Substitutions in an antibody Fv against a CheY-like receiver domain

The site on this target, a CheY or CheY-like receiver domain from Mucilaginibacter, posed a problem of mixed chemistry. Its largely helical surface placed isoleucine, methionine and proline beside charged and polar side chains, so a binder had to cover nonpolar patches without stranding polar groups. All structures and binding changes below came from prediction, and none was measured.

Target sequence: MDKINILVIDDNPIEHTIMQRMFDKFQLFPKASHSLDARLSMDIFEQHYSTLDLIPDVVFLDLNMPDFSGWNFLESFENVYKKIKKPVDIYILTSSIDNKDKRLPDQYPFVKACITKPIKMDTLLNLHSLYHSSKAAS

Starting Fv: VH: QVQLQQWGAGLLKPSETLSLTCAVYGGSVIGSLLSWIRQPPGKGLEWIGEILDDELIFYNPSLKSRVTMSVDTSKNQFSLKVSSVTAADTAVYFCARTSTSPPPSFVWGKGTTVTVSS VL: QSVLTQPPSASGTPGQRVSISCSGSSSNLGSPFVWWYQQLPGTAPKLLIFTASKRPSGVPDRFSGSKSGTSASLAISGLRSEDEADYYCAANDRRLASVVFGTGTKVTVL

Backbone model:
């Protein structure tokens, strides 16, 4: 069943539009939600980490956001991650990937990859398959 | 800074195919959300569809069976075709471009009046 | 059938505040991604507000937007004669997999 909670965190509303269009066109992630405010999202995680329905399974996180950046989010999330009683995987979305961004999966166990915006349809289909393969009967 | 210039045939008979083109100046069709919107006389706006980087096309489901959109990256242009037109397709047709990179840029063409004879 | 409903008209005198409502459903205005456009007679629409309340560069701060539940609102403070135009809200609709526009509001400056 397609029950994976996706949260997209990006201050650019166009990125949310693009991702939601892809989700709808290919009928992926019906529980996807969108946040323009990374600090508000972090406050929810810090206050409600034990209410698993409020915690996403996968986060698509932009790095370059004003005031509370994706880097700030990752630093704060490191403190909350250990308290959450389910896996939470973060995928970085960025306009360009420099060398230090490529090292984020090494620095944070919950960061799985860095992806250049806009996310490609093949990448989304592969991620969908990854999170739903455990439900397929072998 | 970004400007759109649009053109196409303005007078059609029923059953013909509407064909419009939009050229982008001062920006690229790549890294862009490229849209078509129409407005019948004296009425509101209707989204026809959009293209992301000539790869993904999203159509208004009510028009999907008759609409084709495309991008020509070598000419930095994008196009709309609406097949089997009727009088109900009479409208001003707008192209629009939204950049996908911050800060967002939102530009519309000036519109092309299309009349389908009754 | 319109997905986003606006009053057909609104009016005010110069200097007054005019508000325009946009009513939708959870599949569109349940998210914060709502836009407002101004269309002067004979011209293309111009974006005034995106993401419910943000203004693009060059849009005066007398234009403001808000959203609560499945309703959005555009407010024009300090009304000027050049604000006489049609105004449209727009949103993504998840069920229709499309952008939907409101029915439009004609603002008249008296």
């Amino acid at each position: 069943m397609d029950k994976i909670n996706i949260l997209v965190i990006d201050d650019n509303p166009i990125e949310h539009t693009i991702m939601q269009r892809m989700f709808d066109k290919f009928q992926l992630f019906p529980k996807a939600s969108h946040s323009l405010d990374a600090r508000l999202s972090m406050d929810i995680f810090e206050q409600h980490y034990s209410t698993l329905d409020l915690i996403p399974d996968v986060v698509f996180l932009d790095l370059n956001m004003p005031d509370f950046s994706g880097w700030n989010f990752l630093e704060s999330f490191e403190n909350v991650y250990k308290k959450i009683k389910k896996p939470v995987d973060i995928y970085i979305l960025t306009s360009s990937i420099d060398n230090k961004d490529k090292r984020l999966p090494d620095q944070y166990p919950f960061v799985k990859a860095c992806i250049t915006k806009p996310i490609k349809m093949d990448t989304l289909l592969n991620l969908h398959s990854l999170y739903h393969s455990s439900k397929a009967a072998s | 800074q970004v400007q759109l210039q649009q053109w196409g045939a303005g007078l059609l008979k029923p059953s013909e195919t509407l064909s419009l083109t939009c050229a982008v100046y001062g920006g690229s069709v790549i890294g862009s959300l490229l849209s078509w919107i129409r407005q019948p006389p004296g009425k509101g706006l209707e989204w026809i569809g959009e293209i992301l980087d000539d790869e993904l096309i999203f159509y208004n489901p009510s028009l999907k069976s008759r609409v084709t959109m495309s991008v020509d990256t070598s000419k930095n242009q994008f196009s709309l075709k609406v097949s089997s037109v009727t009088a109900a397709d009479t409208a001003v047709y707008f192209c629009a471009r939204t950049s996908t990179s911050p800060p967002p840029s939102f530009v519309w063409g000036k519109g092309t009046t299309v009349t389908v004879s009754s | 059938q319109s997905v986003l409903t606006q009053p057909p008209s609104a009016s005010g005198t110069p200097g007054q505040r005019v508000s325009i409502s946009c009513s939708g459903s959870s599949s569109n205005l349940g998210s914060p991604f709502v836009w407002w456009y101004q269309q002067l007679p004979g011209t293309a629409p111009k974006l005034l507000i995106f993401t419910a309340s943000k203004r693009p560069s060059g849009v005066p701060d007398r234009f403001s937007g808000s959203k609560s539940g499945t309703s959005a609102s555009l407010a024009i403070s300090g009304l000027r004669s050049e604000d006489e135009a049609d105004y449209y809200c727009a949103a993504n609709d998840r069920r229709l997999a499309s952008v939907v526009f409101g029915t439009g509001t004609k603002v008249t400056v008296l």

Numbering runs sequentially along each chain, without an antibody scheme. Binder residues are marked heavy or light, and all others belong to the target. Each trial modified the incumbent, the best design up to that point.

Trial 1. Following heavy T100N/light F33V, the Fv was predicted to bind more weakly. Heavy Thr100 in CDR-H3 had lain against Ile18 and made a backbone hydrogen bond with Asn12, while light Phe33 in CDR-L1 had covered His16 and His34. The variant could not be placed reliably, so contacts could not explain the decline. The start remained the incumbent.

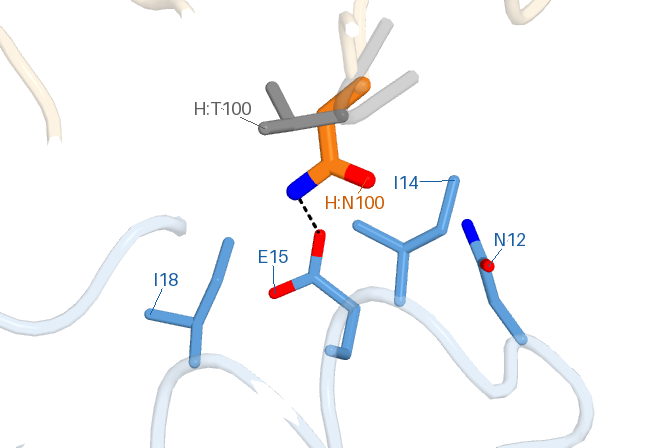
Heavy T100N near target Asn12, Ile14, Glu15 and Ile18, with the old side chain gray, the new one orange and target residues blue. These views use one predicted model apiece and draw its polar contacts as dashes; the text follows the consensus of the predictions, so the two can differ.

Trial 2. Were heavy T98F/light R94K adopted, the target would be held more weakly, by prediction. Heavy position 98 in CDR-H3 met Ile14 with either side chain, and light Lys94 in CDR-L3 settled against Asp24, which arginine had only grazed. Elsewhere, heavy Glu55 lost its salt bridge with Lys120, a possible cost. Neither substitution was kept.

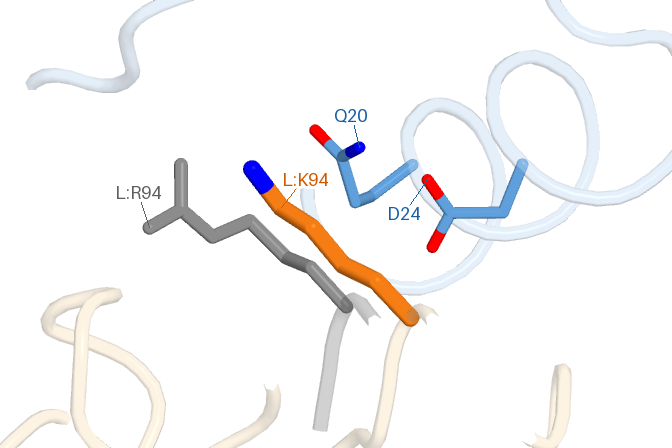
Light R94K beside target Gln20 and Asp24.

Trial 3. Heavy L52D/F58T made the modelled Fv stick far less tightly and was set aside. In CDR-H2, heavy Leu52 had covered Ile18 and Pro118, and heavy Phe58 had rested on Arg21, Met22 and Lys25. No dependable binding geometry emerged. A carboxylate facing a nonpolar patch was plausibly costly, though its effect could not be separated from that of removing the ring.

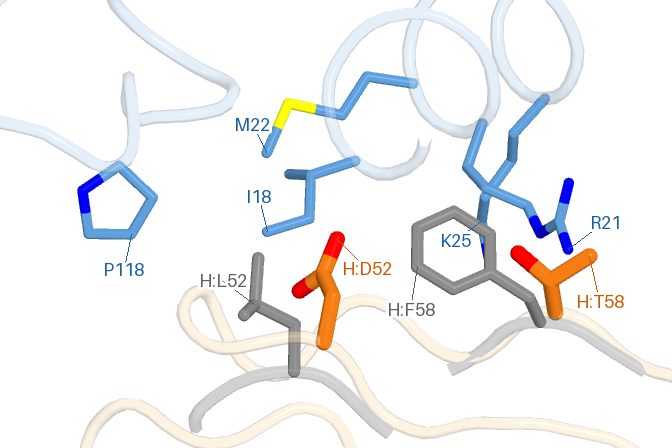
Heavy L52D/F58T laid onto the earlier design's pose, with target Ile18, Arg21, Met22, Lys25 and Pro118.

Trial 4. Assessed for predicted binding, heavy T98L/T100I fell far below the incumbent and was dropped. The two CDR-H3 threonines had contacted Ile14 and Ile18, respectively. The variant's placement was uncertain, so crowding by the larger side chains was only a guess. Extra hydrophobic bulk did not help here, even opposite isoleucines.

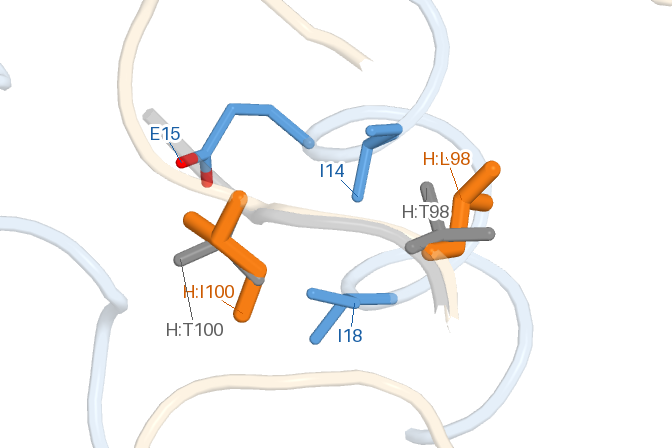
Heavy T98L/T100I with target Ile14, Glu15 and Ile18.

Trial 5. Heavy T100A/light F33Q versus the incumbent: the predicted advantage went to the variant. Heavy Ala100 kept the backbone hydrogen bond with Asn12 and sat against Ile14 and Glu15 instead of Ile18. Light Gln33 left the histidines to touch and hydrogen-bond with Thr17. Heavy Leu33 took up Ile18, light Asn92 gained a hydrogen bond with Asp24, and light Arg94 gained a backbone one with Gln27, although heavy Leu52's contact with Pro118 and the Lys120 salt bridge were lost. This suggested a broad resettling, attributable to neither substitution alone. The variant became the incumbent.

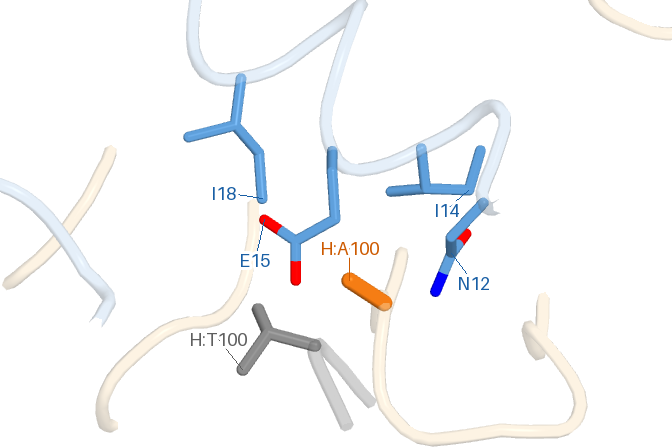
Heavy T100A with target Asn12, Ile14, Glu15 and Ile18.

Trial 6. Following heavy P104F, computed binding weakened. The CDR-H3 proline had only brushed Asn12 and Ile14, whereas phenylalanine lay against Asn12 and Pro13. However, heavy Leu56 lost Met121 and heavy Ala100 lost Glu15. The ring may have gained its contacts by displacing others, or the loop may have needed proline's rigidity. Proline stayed.

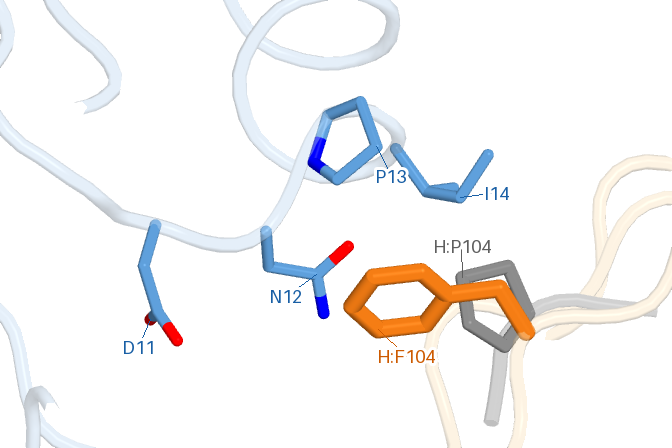
Heavy P104F with target Asp11, Asn12, Pro13 and Ile14.

Trial 7. With heavy D53F/light R95Q in place, the target was expected to be held about equally tightly. Heavy Phe53 in CDR-H2 covered Ile18 and Pro118, where aspartate had scarcely reached the latter. Heavy Leu33 lost Ile18, so one contact perhaps just replaced another. Light position 95 in CDR-L3 remained at the fringe of Gln27. The incumbent stood.

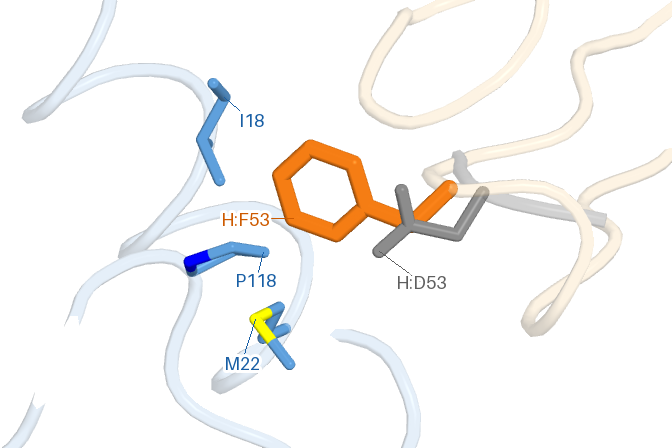
Heavy D53F with target Ile18, Met22 and Pro118.

Trial 8. Put simply, heavy L52Y/F58G loosened the predicted grip. Heavy Tyr52 pressed on Ile18 and Met22, which leucine by then only skimmed, and hydrogen-bonded to the Ile119 backbone. Heavy Gly58, however, gave up the packing on Arg21 and Lys25, heavy Leu56 lost both methionines, and heavy Leu33 lost Ile18. These losses probably outweighed the tyrosine's contacts, and the pair was discarded.

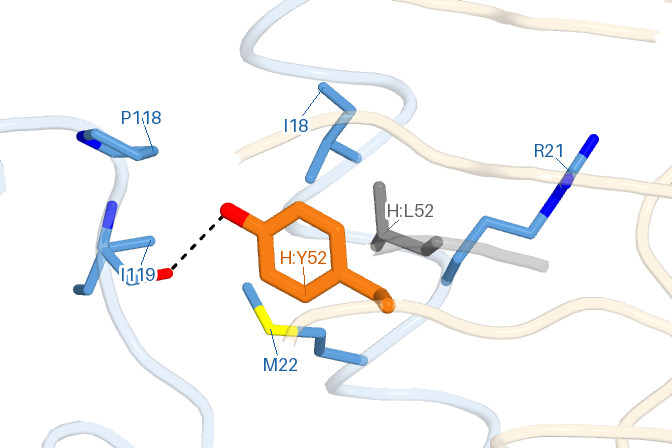
Heavy L52Y with target Ile18, Arg21, Met22, Pro118 and Ile119.

Trial 9. When heavy L56V/F58E was assessed, it was predicted to bind far less strongly than the incumbent. Heavy Leu56 in CDR-H2 had touched Met22 and Met121, and heavy Phe58 had lain along Arg21 and Lys25. No trustworthy pose was obtained. Glutamate might seem suited to those basic residues, but their long carbon stems may have preferred nonpolar cover. Neither substitution was retained.

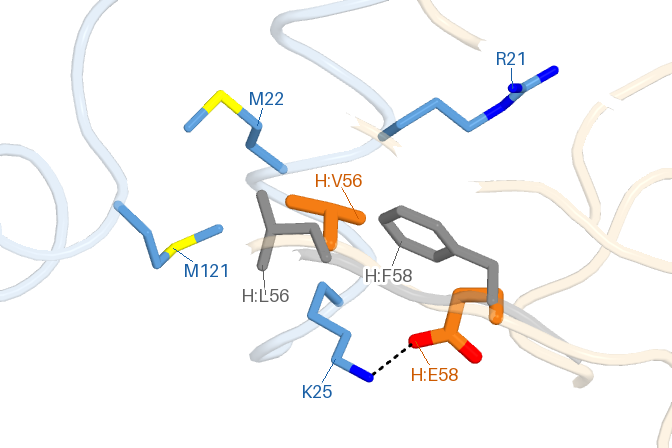
Heavy L56V/F58E with target Arg21, Met22, Lys25 and Met121.

Trial 10. Heavy F58L versus the incumbent: computed binding favored the variant. Leucine preserved the contacts with Arg21 and Lys25. Nearby, heavy Glu55 lay against Lys120, recovered that salt bridge and hydrogen-bonded to the Met121 backbone, while heavy Leu56 lost Met121. The smaller hydrophobe apparently let CDR-H2 seat better without uncovering the basic side chains. It was carried forward.

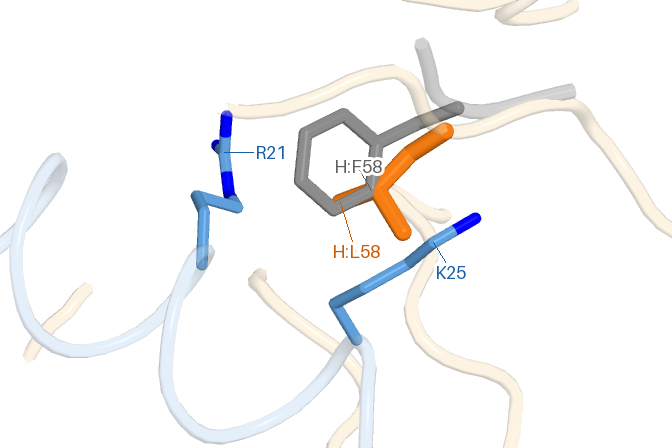
Heavy F58L beside target Arg21 and Lys25.

Trial 11. Following light Q33F/T51Y, the Fv was predicted to bind more strongly. Light Gln33 had by then rested only on Gln20, whereas phenylalanine spanned His16, Thr17, Gln20 and His34. In CDR-L2, light Tyr51 kept threonine's contact with Leu36 and added Pro13 and His16, and light Phe50 in the framework reached Ile14. The rings plausibly formed a broad cover around His16, though their separate contributions were unresolved. Both substitutions entered the incumbent.

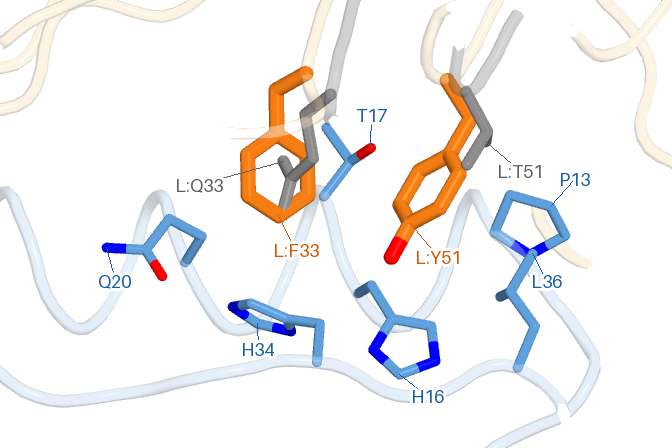
Light Q33F/T51Y with target Pro13, His16, Thr17, Gln20, His34 and Leu36.

Trial 12. Were light F33Y/R94V adopted, the modelled hold would be far weaker. Light Tyr33 kept the ring's contacts and added a hydrogen bond with His34. Light Val94 still touched Asp24 but lacked arginine's backbone hydrogen bond with Gln27. Light Asn92 also lost its bond with Asp24, and light Phe50 lost Ile14. A disturbed CDR-L3 was one plausible cause, and an awkwardly buried hydroxyl another. The pair was rejected.

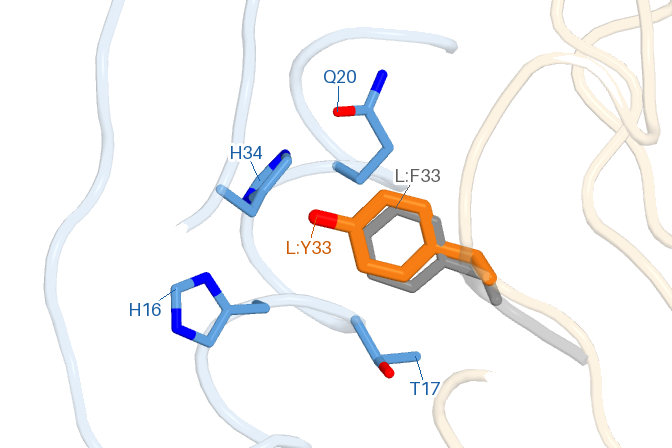
Light F33Y with target His16, Thr17, Gln20 and His34.

Trial 13. Heavy L56Q/light A97D made the Fv stick far less tightly in the prediction. Heavy Gln56 met Phe26 and Met121, where leucine had most recently covered Arg21, Met22 and Lys25, and heavy Glu55 lost its hold on Lys120 and Met121. In CDR-L3, light Ala97 had sat against Asp24, which aspartate hardly reached, perhaps through charge repulsion. Either substitution could have been responsible, and both were dropped.

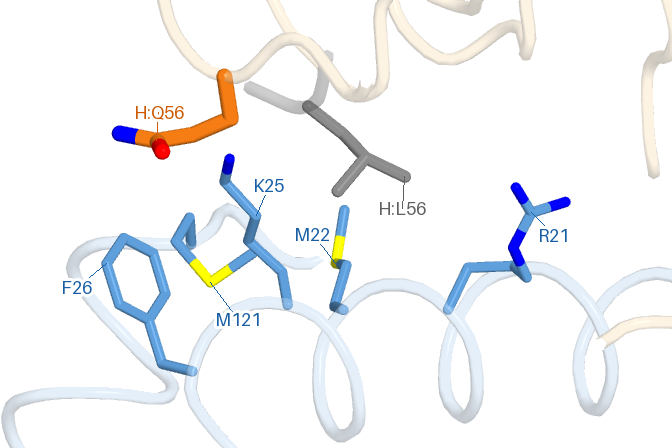
Heavy L56Q with target Arg21, Met22, Lys25, Phe26 and Met121.

Trial 14. On assessment, heavy L58M/F106I was predicted to bind about as strongly as the incumbent. Methionine covered Arg21 and Lys25 as leucine had. Heavy Ile106 in CDR-H3 largely gave up phenylalanine's contact with Ile14, possibly offset by heavy Pro104 meeting Asn12 and light Lys54 meeting Leu36. The incumbent was unchanged.

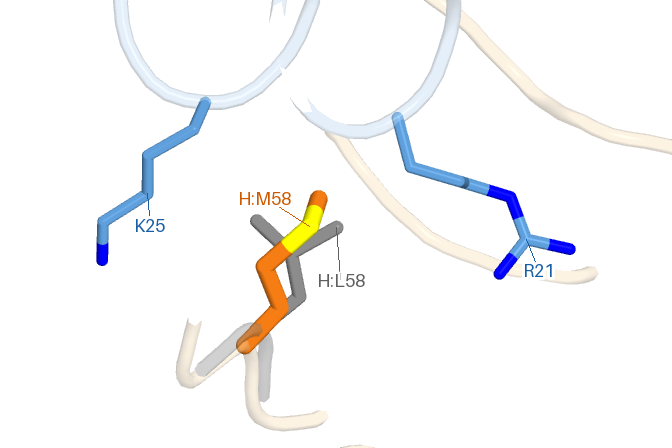
Heavy L58M beside target Arg21 and Lys25.

Trial 15. Heavy A100S versus the incumbent: roughly a tie in predicted binding. Serine retained alanine's contacts with Asn12, Ile14 and Glu15 and added a hydrogen bond with Glu15. That bond may only have repaid the cost of stripping water from the hydroxyl. Alanine stayed.

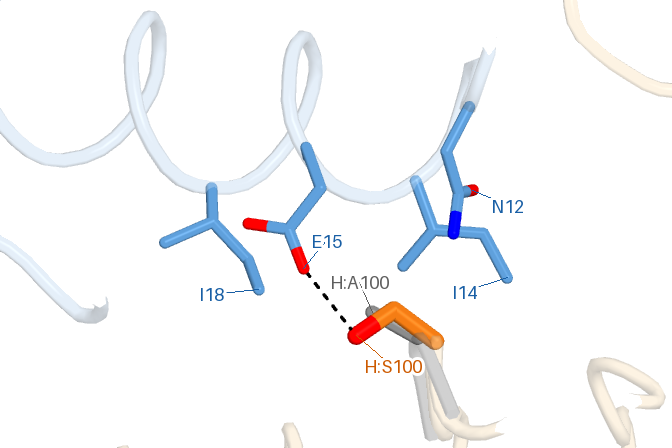
Heavy A100S with target Asn12, Ile14, Glu15 and Ile18.

The best design was that of trial 11, with a confidently modelled interface and far better predicted binding than the start. It carried heavy F58L/T100A and light T51Y, light position 33 having returned to phenylalanine.

Final Fv: VH: QVQLQQWGAGLLKPSETLSLTCAVYGGSVIGSLLSWIRQPPGKGLEWIGEILDDELILYNPSLKSRVTMSVDTSKNQFSLKVSSVTAADTAVYFCARTSASPPPSFVWGKGTTVTVSS VL: QSVLTQPPSASGTPGQRVSISCSGSSSNLGSPFVWWYQQLPGTAPKLLIFYASKRPSGVPDRFSGSKSGTSASLAISGLRSEDEADYYCAANDRRLASVVFGTGTKVTVL

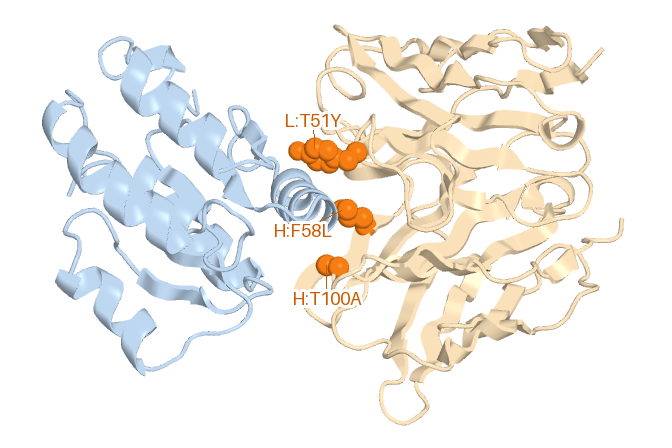
The whole final complex, with the target pale blue, the binder pale orange and side chains that differ from the start as orange spheres.

For this target, the predictions favored aromatic rings at light 33, 50 and 51 over Pro13, His16, His34 and Leu36. They favored alanine or serine at heavy 100 beside Asn12, with heavy Thr98 and Pro104 retained at Ile14. Along Arg21, Met22 and Lys25, they preferred leucine at heavy 56 and leucine or methionine at heavy 58. Polar anchors bordered this packing: heavy Glu50 and Glu55 paired with Arg21 and Lys120, light Asn92 bonded with Arg21 and Asp24, and light Arg94 with Gln27.

The predictions disfavored added bulk at heavy 98, 100 or 104, small or polar replacements at heavy 56 or 58, aspartate at heavy 52 or light 97, and light Tyr33 combined with light Val94. Most of these cautions rested on paired substitutions. A new contact or hydrogen bond did not by itself improve predicted binding, and had to be weighed against what the rest of the interface gave up.